# Antibody Fv variants against DnaJ

The target is the molecular chaperone DnaJ from Cytophagia, possibly a single domain of it.

Target sequence: MTWKEYLISKKIDPDRFKSGNNRLFREFDLLFSQVHPDSFTAQKLYLINKIRRLYKLEPEDKKTVEAPAKKPKPKMAPRIKK

Starting Fv, numbered sequentially along each chain: VH: QVQLQESGPGLVKPSETLSLTCTVSGGSISSIFIEWGWIRQPPGKGLEWIGSILGRNNTDYNPSLKSRVTISVDTSKNQFSLKMNSMTAADTAVYYCARDGNTFLSALSDDNPDGFAYWGQGTLVTVSS VL: QSALTQPPSVSGAPGQRVAISCTGSSADDDDEILWHWYQQLPRTAPKLLIYGSSNRPSGVPDRFSGSQSGTSASLVITGLQPEDEADYFCQSDDGFTAIKVFGTGTKVTVL

A model of the two together, with the target as the first chain:
Amino acid sequence: MTWKEYLISKKIDPDRFKSGNNRLFREFDLLFSQVHPDSFTAQKLYLINKIRRLYKLEPEDKKTVEAPAKKPKPKMAPRIKK
Amino acid sequence: QVQLQESGPGLVKPSETLSLTCTVSGGSISSIFIEWGWIRQPPGKGLEWIGSILGRNNTDYNPSLKSRVTISVDTSKNQFSLKMNSMTAADTAVYYCARDGNTFLSALSDDNPDGFAYWGQGTLVTVSS
Amino acid sequence: QSALTQPPSVSGAPGQRVAISCTGSSADDDDEILWHWYQQLPRTAPKLLIYGSSNRPSGVPDRFSGSQSGTSASLVITGLQPEDEADYFCQSDDGFTAIKVFGTGTKVTVL
Repeated sequence: MTWKEYLISKKIDPDRFKSGNNRLFREFDLLFSQVHPDSFTAQKLYLINKIRRLYKLEPEDKKTVEAPAKKPKPKMAPRIKK
Repeated sequence: QVQLQESGPGLVKPSETLSLTCTVSGGSISSIFIEWGWIRQPPGKGLEWIGSILGRNNTDYNPSLKSRVTISVDTSKNQFSLKMNSMTAADTAVYYCARDGNTFLSALSDDNPDGFAYWGQGTLVTVSS
Repeated sequence: QSALTQPPSVSGAPGQRVAISCTGSSADDDDEILWHWYQQLPRTAPKLLIYGSSNRPSGVPDRFSGSQSGTSASLVITGLQPEDEADYFCQSDDGFTAIKVFGTGTKVTVL
């Protein structure tokens, strides 16, 4: 699963996000390449929710069909603290 | 560092419009990642979220209040504001402004705090004839 | 009208463990909801105590912990201290609607 495919599955417009904040887009792309998608979601949900509000994927005729009904719930992992 | 201060009238007549302003110091209001919220608390009662604005123009409101609430930002004054129409005695409360989020986000850090971490001191608004 | 349900009060002796539940369904799946907890001392603004279900801001003691299961959240205070006597509010943050809902509040009394 590519970073852009992940964003679309989370109803985030990849082109708007890349244009709006290229630094954060590339930082997430790097991290996403190093972890399982479910682990990424569990650790970064609070940021993903903010990004969605800024760069929401509009329902107008984007190529991407919405993903099937959500996967079965994964176990909720706590955010990692230092 | 970041400080929020509510200002506006403490007394509003029934059916009139409440207008409150939150002045932000120690940080810029123009970041697109910061959510600016209004929350109220009737005396002796719980907290109620009124609405928020993310960045400059992305607003969300409590569905029960949405028809009479407007939140806006004035970046030139580093302020955000609440207008609430058709005030009644049930709207008597302490009104807080608050901030959720940070000016700098990093995907590579686990220390991006969330939630309303910064609050004004609150201002009591009484609706009375 | 859609306040999250919390017990009105809980109490414990110093050193004891108390838990506060927070329940209330959102329209979205629980995987997209974040939960926050606030402590409110008398006549003061709320203070963020737990964010993102289980994270403590800097300066919050580790005797405060939060968790989530299903459409519910829980705050646990271990080693209860006299200064923990306060009101505690949960808050949900729905990731799709951006709607925030506070709980009804719980008064913690230290005996």

Every structure and binding outcome here is computed, not measured.

## Heavy-chain Ala107 to Pro and Asn112 to Asp

Both swaps lie in CDR-H3, where Ala107 meets target Glu27, Phe28 and Lys44, and Asn112 rests against target Tyr46 and Leu47. Predicted binding is essentially unchanged, so the starting design remains the reference. Proline adds contact with target Leu24 but, lacking an amide hydrogen, loses the backbone bond to Glu27. Asp112 leaves its former partners. Gains and losses may cancel.

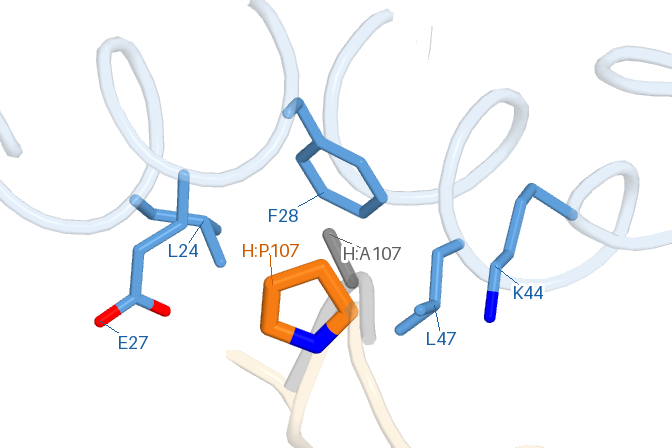
Heavy-chain Ala107 to Pro near target Glu27 and Phe28, with the old side chain gray, the new orange and the target blue. Each close-up shows one of several predicted models, with close polar atoms joined by dashes; the discussion ignores those that don't recur across predictions.

## Light-chain Glu32 to Ser, Gly52 to Ser and Gly95 to Leu

Glu32 forms salt bridges with target Lys10 and Arg52, Gly52 grazes target Arg79, and Gly95's backbone bonds to Arg52. The variant is a poorer predicted binder and is dropped. Leu95 adds contact with target Leu45 and Asn49, but neither serine engages. Losing a carboxylate beside basic residues is a plausible cost.

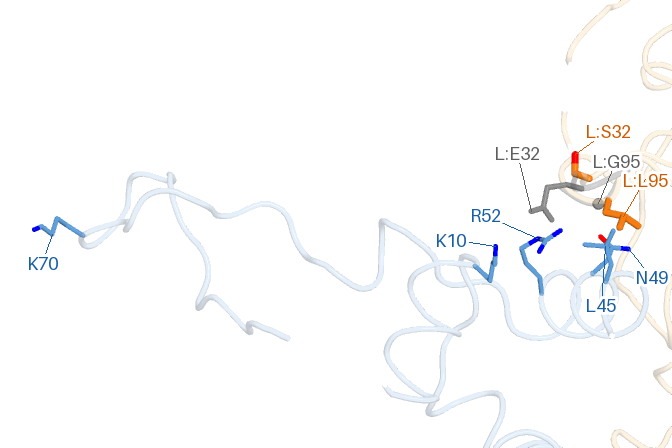
Light-chain Glu32 to Ser and Gly95 to Leu near target Lys10, Asn49 and Arg52.

## Heavy-chain Asn58 to Thr; light-chain Ser26 to Lys and Ala98 to Gly

Asn58 hydrogen-bonds to the backbone of target Arg53, Ala98 leans on the same arginine, and Ser26 has no partner. These swaps are predicted to improve binding, and all three enter the reference. Thr58 and Gly98 only brush Arg53, and Lys26 stays free. The benefit may come from a shifted pose, which brings heavy-chain Leu54 against target Lys50 and light-chain Phe96 against target Lys11.

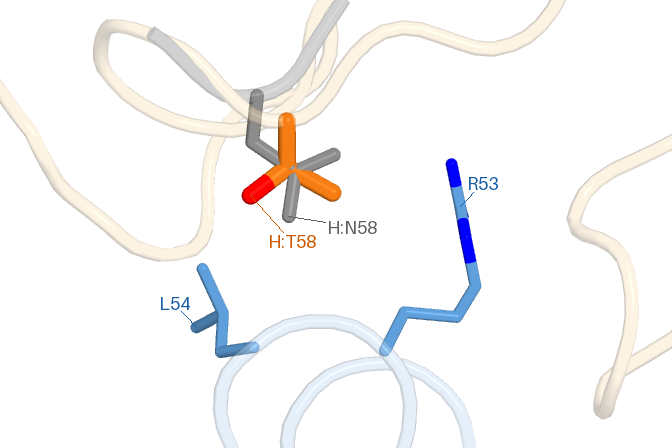
Heavy-chain Asn58 to Thr beside target Arg53 and Leu54.

## Heavy-chain Glu35 to Val, Asp111 to Tyr and Asn112 to Gln; light-chain Phe96 to Gln

Glu35 pairs with target Arg53, and Phe96 lies against target Lys11 and Arg52. Asp111 is free, while Asn112 skims target Tyr46 and Leu47. Predicted binding is much weaker, and the reference stands. Tyr111 reaches Tyr46 and Gln96 makes a backbone bond to Arg53, but these apparently cannot replace the salt bridge and the aromatic contact.

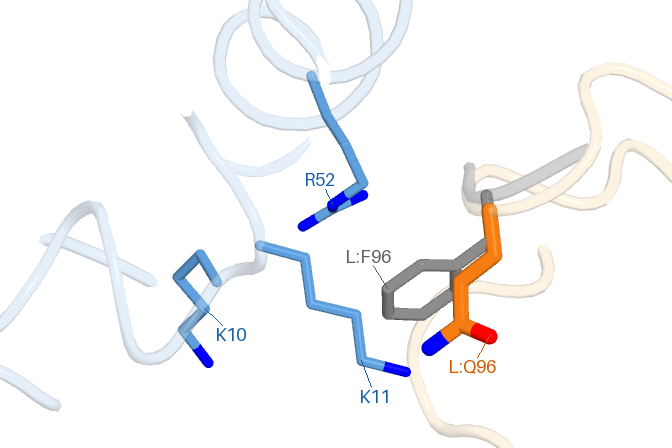
Light-chain Phe96 to Gln near target Lys11 and Arg52.

## Heavy-chain Glu35 to Trp; light-chain Gly95 to Thr and Phe96 to Glu

Glu35 holds target Arg53, Gly95 bonds to target Arg52, and Phe96 covers Arg52 and Lys11. The combination is expected to reduce affinity sharply and is discarded. No reliable pose emerges, so new contacts cannot be read, though a bulky indole seems a poor substitute for an arginine's charge partner.

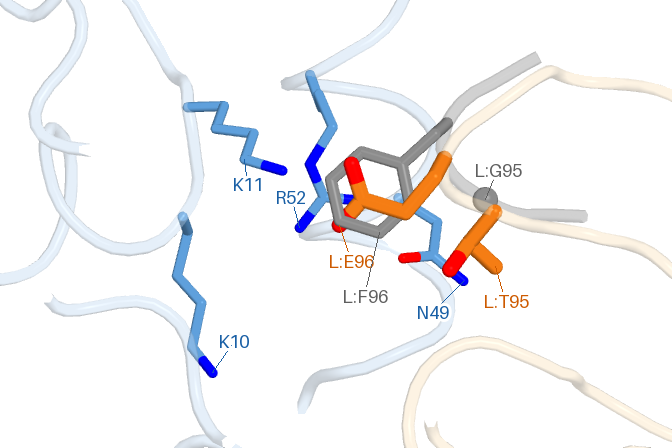
Light-chain Phe96 to Glu and Gly95 to Thr, laid onto the reference pose near target Lys11 and Arg52.

## Heavy-chain Leu54 to Ile and Asn57 to Asp

In CDR-H2, Leu54 nestles against target Lys50, Arg53 and Leu54, while Asn57 touches nothing. The pair is predicted to impair binding and is not kept. Ile54 loses Arg53, and Asp57 finds no partner. Branching closer to the backbone probably fits this helical surface less well.

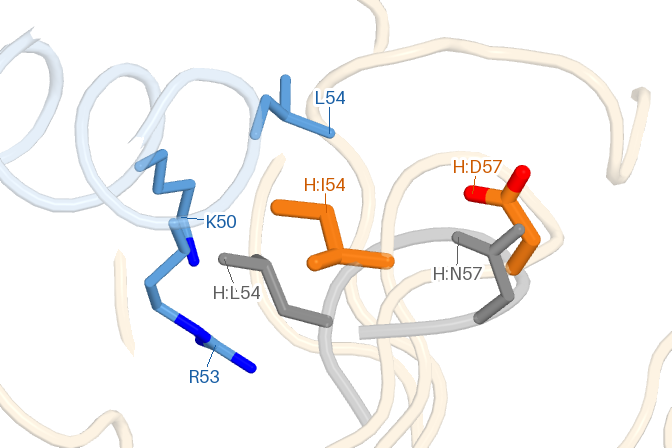
Heavy-chain Leu54 to Ile and Asn57 to Asp near target Lys50, Arg53 and Leu54.

## Heavy-chain Leu105 to Val; light-chain Tyr51 to Val, Gly52 to Tyr and Gly98 to Tyr

Leu105 contacts target Arg23 and Leu47, Gly98 grazes target Arg53, and Tyr51 and Gly52 have no steady partners. This is a far poorer predicted binder, so the reference holds. Yet Val105 adds target Leu24, Tyr52 reaches target Tyr46, and Tyr98 engages Arg53. The contacts do not explain the loss.

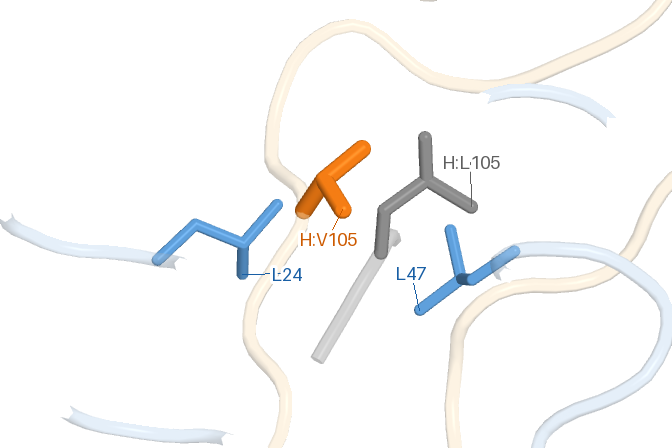
Heavy-chain Leu105 to Val beside target Leu24 and Leu47.

## Heavy-chain Leu54 to Asn and Ser106 to Thr; light-chain Gly95 to Ala and Phe96 to Tyr

Leu54 sits against target Lys50, Arg53 and Leu54, and Ser106 lies loosely near target Glu27. Gly95 and Phe96 both engage target Arg52. The set is predicted to be strongly deleterious and is rejected. The complex is too uncertain to interpret, although a polar amide replacing the well-packed leucine is one suspect.

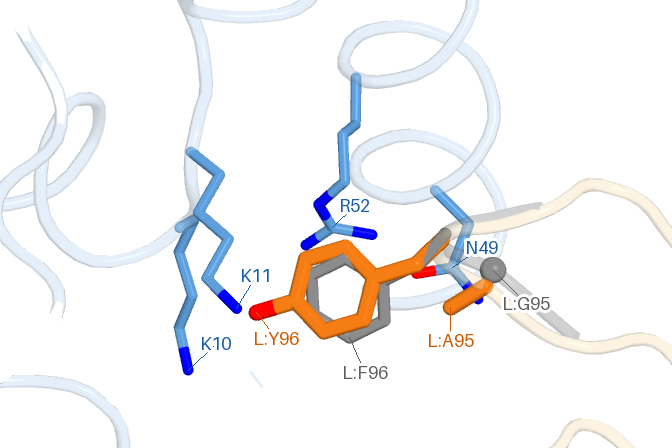
Light-chain Phe96 to Tyr and Gly95 to Ala, laid onto the reference pose near target Lys11 and Arg52.

## Heavy-chain Ser31 to Gly, Ile32 to Glu, Leu108 to Tyr and Asn112 to Asp

Ser31 is free, and the others touch the target only lightly: Ile32 at Asn21, Leu54 and Tyr55, Leu108 at Lys44, and Asn112 at Tyr46 and Leu47. Predicted binding is stronger, and this variant becomes the reference. Glu32 hydrogen-bonds to Asn21 and Tyr55, Tyr108 meets target Leu31, and heavy-chain Asp110 and Asp114 pair with target Arg79. Giving polar target groups a partner probably helps, though no swap is isolated.

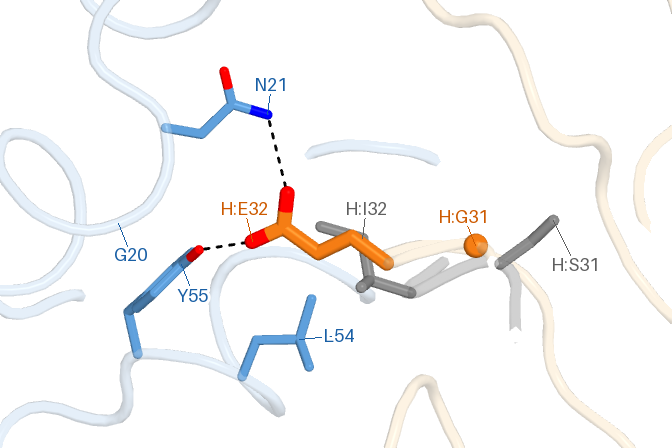
Heavy-chain Ile32 to Glu and Ser31 to Gly near target Asn21, Leu54 and Tyr55.

## Heavy-chain Asp110 to Glu; light-chain Ser54 to Gly and Gly98 to Ala

Asp110 pairs with target Arg79, Ser54 skims target Pro78, and Gly98 brushes target Arg53. The swaps are predicted to be neutral and are not carried forward. Ala98 settles against Arg53, while both Glu110 and heavy-chain Asp114 are left without Arg79, suggesting that those salt bridges are dispensable.

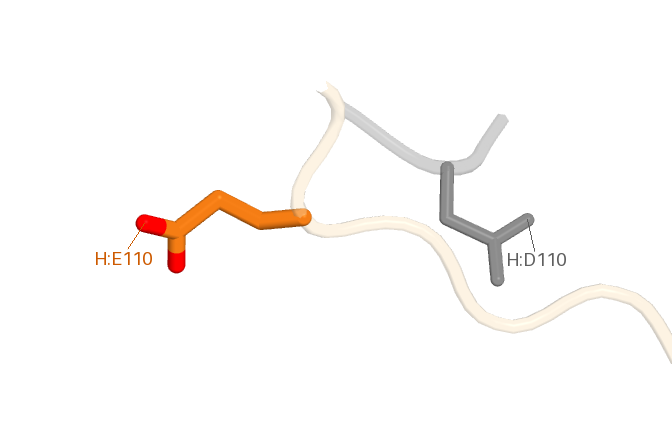
Heavy-chain Asp110 to Glu, with the old binder laid onto the new pose and no target residue close enough to draw.

## Heavy-chain Phe33 to Val, Leu54 to Val and Asp100 to Arg; light-chain Leu34 to Val

Phe33 lies among target Leu24, Lys50, Ile51 and Leu54. Heavy-chain Leu54 and Asp100 also engage Lys50, the latter by a salt bridge, and Leu34 covers target Leu45 and Tyr46. Expected affinity falls steeply, and the reference is retained. No dependable pose is found. Shrinking three hydrophobic side chains and facing a lysine with arginine could each contribute.

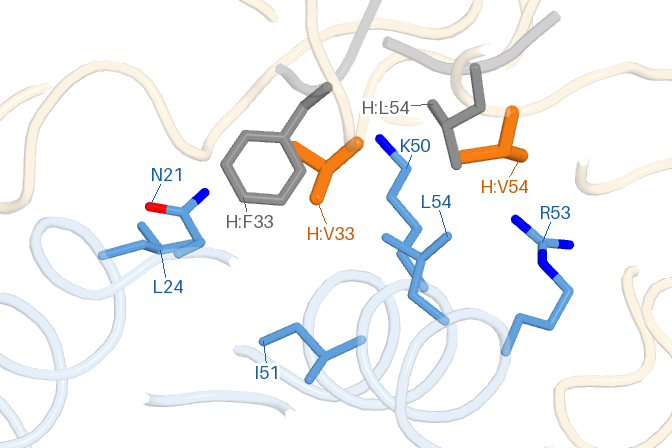
Heavy-chain Phe33 to Val and Leu54 to Val near target Leu24, Lys50, Ile51 and Leu54.

## Heavy-chain Asp100 to Glu, Asp110 to Trp and Asp112 to Trp; light-chain Glu32 to Trp

Asp100 bonds to target Tyr46 and Lys50, Asp110 pairs with target Arg79, and Asp112 grazes target Lys81. Glu32 bridges target Lys10 and Arg52. The variant is predicted to impair binding and is set aside. Glu100 keeps Lys50 but loses Tyr46. Every tryptophan finds target surface, Trp32 against Lys10 and Arg52, but packing seemingly does not repay the lost polar bonds.

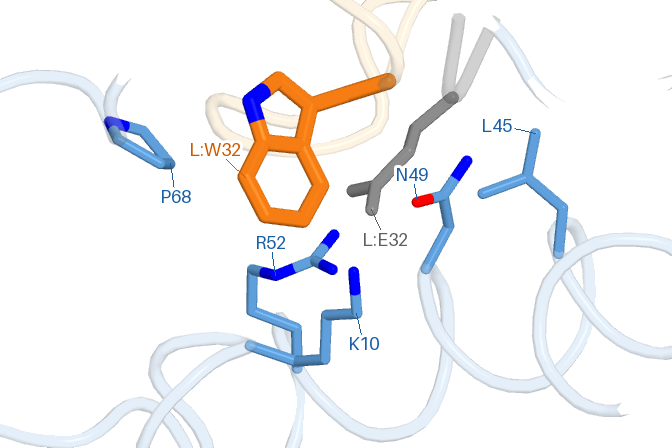
Light-chain Glu32 to Trp near target Lys10, Asn49 and Arg52.

## Heavy-chain Glu35 to Asp and Pro113 to Trp; light-chain Gly95 to Tyr

Glu35 pairs with target Arg53, Pro113 is free, and Gly95 bonds to target Arg52. Predicted binding is weaker, leaving the reference in place. Asp35 preserves the salt bridge and Trp113 skims target Tyr46. Tyr95 trades the backbone bond for packing, and heavy-chain Phe33 loses its bond to target Lys50. The shorter acid or the added bulk may disturb the fit.

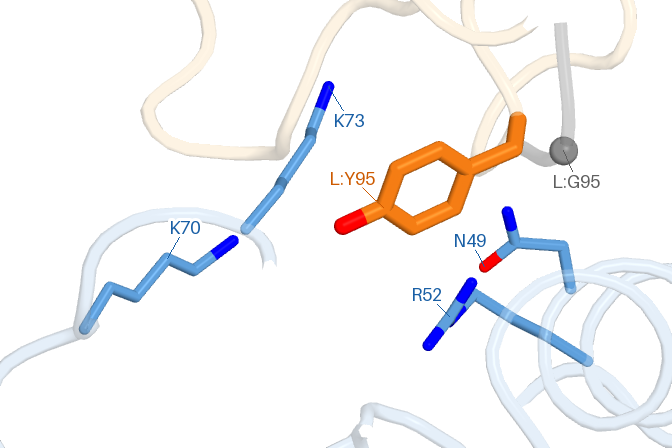
Light-chain Gly95 to Tyr near target Asn49 and Arg52.

## Heavy-chain Leu54 to Val and Tyr108 to Thr; light-chain Tyr51 to Phe

Leu54 spans target Lys50, Arg53 and Leu54, Tyr108 meets target Leu31, and Tyr51 grazes target Lys81. The result is a much poorer predicted binder, which is dropped. Val54 retains only the target's leucine, while Thr108 and Phe51 lose contact. As with isoleucine, a beta-branched residue at 54 appears to lack the reach.

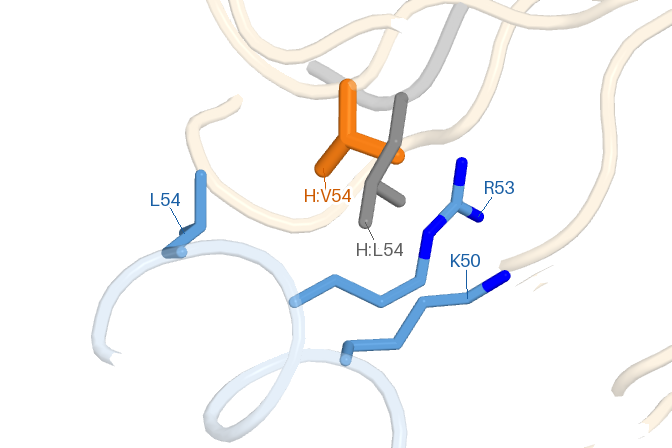
Heavy-chain Leu54 to Val beside target Lys50, Arg53 and Leu54.

## Heavy-chain Asp111 to Tyr and Pro113 to Tyr

Neither CDR-H3 residue steadily touches the target. The pair is expected to enhance affinity and joins the reference. Tyr111 remains free and Tyr113 only brushes target Tyr46, so the effect is probably indirect. In the shifted pose, heavy-chain Phe104 meets target Leu24, Ser109 bonds to target Lys44, and Asp112 bonds to the target backbone from Leu45 to Leu47. Removing proline may let the loop settle there.

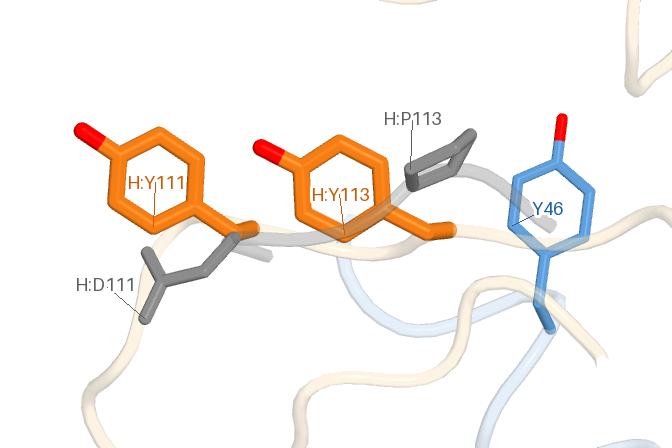
Heavy-chain Asp111 to Tyr and Pro113 to Tyr near target Tyr46, with the old binder laid onto the new pose.

## Heavy-chain Asp100 to Trp and Asp112 to Val; light-chain Asp29 to Glu

Asp100 pairs with target Lys50, Asp112 bonds to the target backbone around Tyr46, and Asp29 is free. The swaps are predicted to be highly deleterious and are rejected. Trp100 merely grazes Lys50, Val112 keeps only packing against Tyr46, and Glu29 stays free. Neither hydrophobic side chain can accept hydrogen bonds, which likely explains the loss.

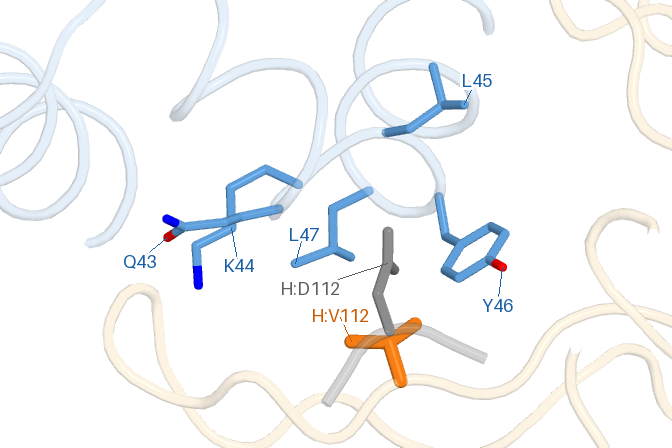
Heavy-chain Asp112 to Val near target Leu45, Tyr46 and Leu47.

## Light-chain Tyr51 to Asn and Phe96 to Glu

Framework Tyr51 now rests on target Tyr46, and Phe96 lies against target Lys11, Arg52 and Lys56. Predicted binding weakens, so neither swap is kept. Glu96 pairs with Lys11, but Asn51 loses contact and heavy-chain Asp112 gives up backbone bonds. Broad packing against these long basic side chains may be worth more than a salt bridge.

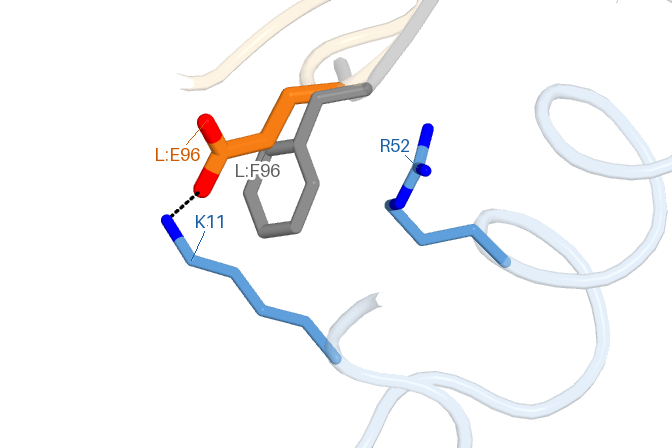
Light-chain Phe96 to Glu near target Lys11 and Arg52, with the old binder laid onto the new pose.

## What this target wants from a binder

The best design is the reference that gained heavy-chain Tyr111 and Tyr113. It also carries heavy-chain Gly31, Glu32, Thr58, Tyr108 and Asp112, and light-chain Lys26 and Gly98. It is a far better predicted binder than the start, with a confidently modelled interface.

Final sequences: VH: QVQLQESGPGLVKPSETLSLTCTVSGGSISGEFIEWGWIRQPPGKGLEWIGSILGRNTTDYNPSLKSRVTISVDTSKNQFSLKMNSMTAADTAVYYCARDGNTFLSAYSDYDYDGFAYWGQGTLVTVSS VL: QSALTQPPSVSGAPGQRVAISCTGSKADDDDEILWHWYQQLPRTAPKLLIYGSSNRPSGVPDRFSGSQSGTSASLVITGLQPEDEADYFCQSDDGFTGIKVFGTGTKVTVL

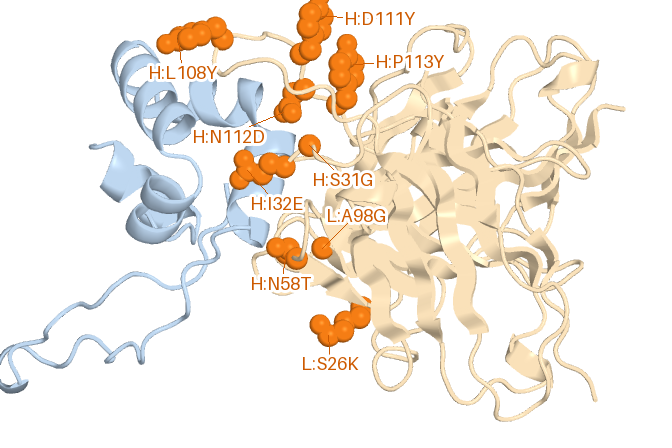
The final complex, with the target pale blue, the binder pale orange and side chains that differ from the start as orange spheres.

The predictions favor well-placed heavy-chain carboxylates: Glu35 and Asp60 at target Arg53, Asp100 at target Lys50, Glu32 at target Asn21 and Tyr55, and Asp112 at the target backbone around Tyr46. They also favor full-sized hydrophobic side chains, with heavy-chain Phe33 and Leu54 around target Lys50 and Leu54, light-chain Phe96 against target Lys11 and Arg52, and light-chain Tyr51 against target Tyr46.

They disfavor replacing the acids at heavy-chain 35 and 100, substituting heavy-chain Leu54 or light-chain Phe96, and adding a side chain at light-chain Gly95. Because swaps always come in groups, these preferences are inferred from recurring patterns. Extra contact alone is a poor guide, and the predictions favor leaving these anchors intact while varying the loosely engaged positions around them.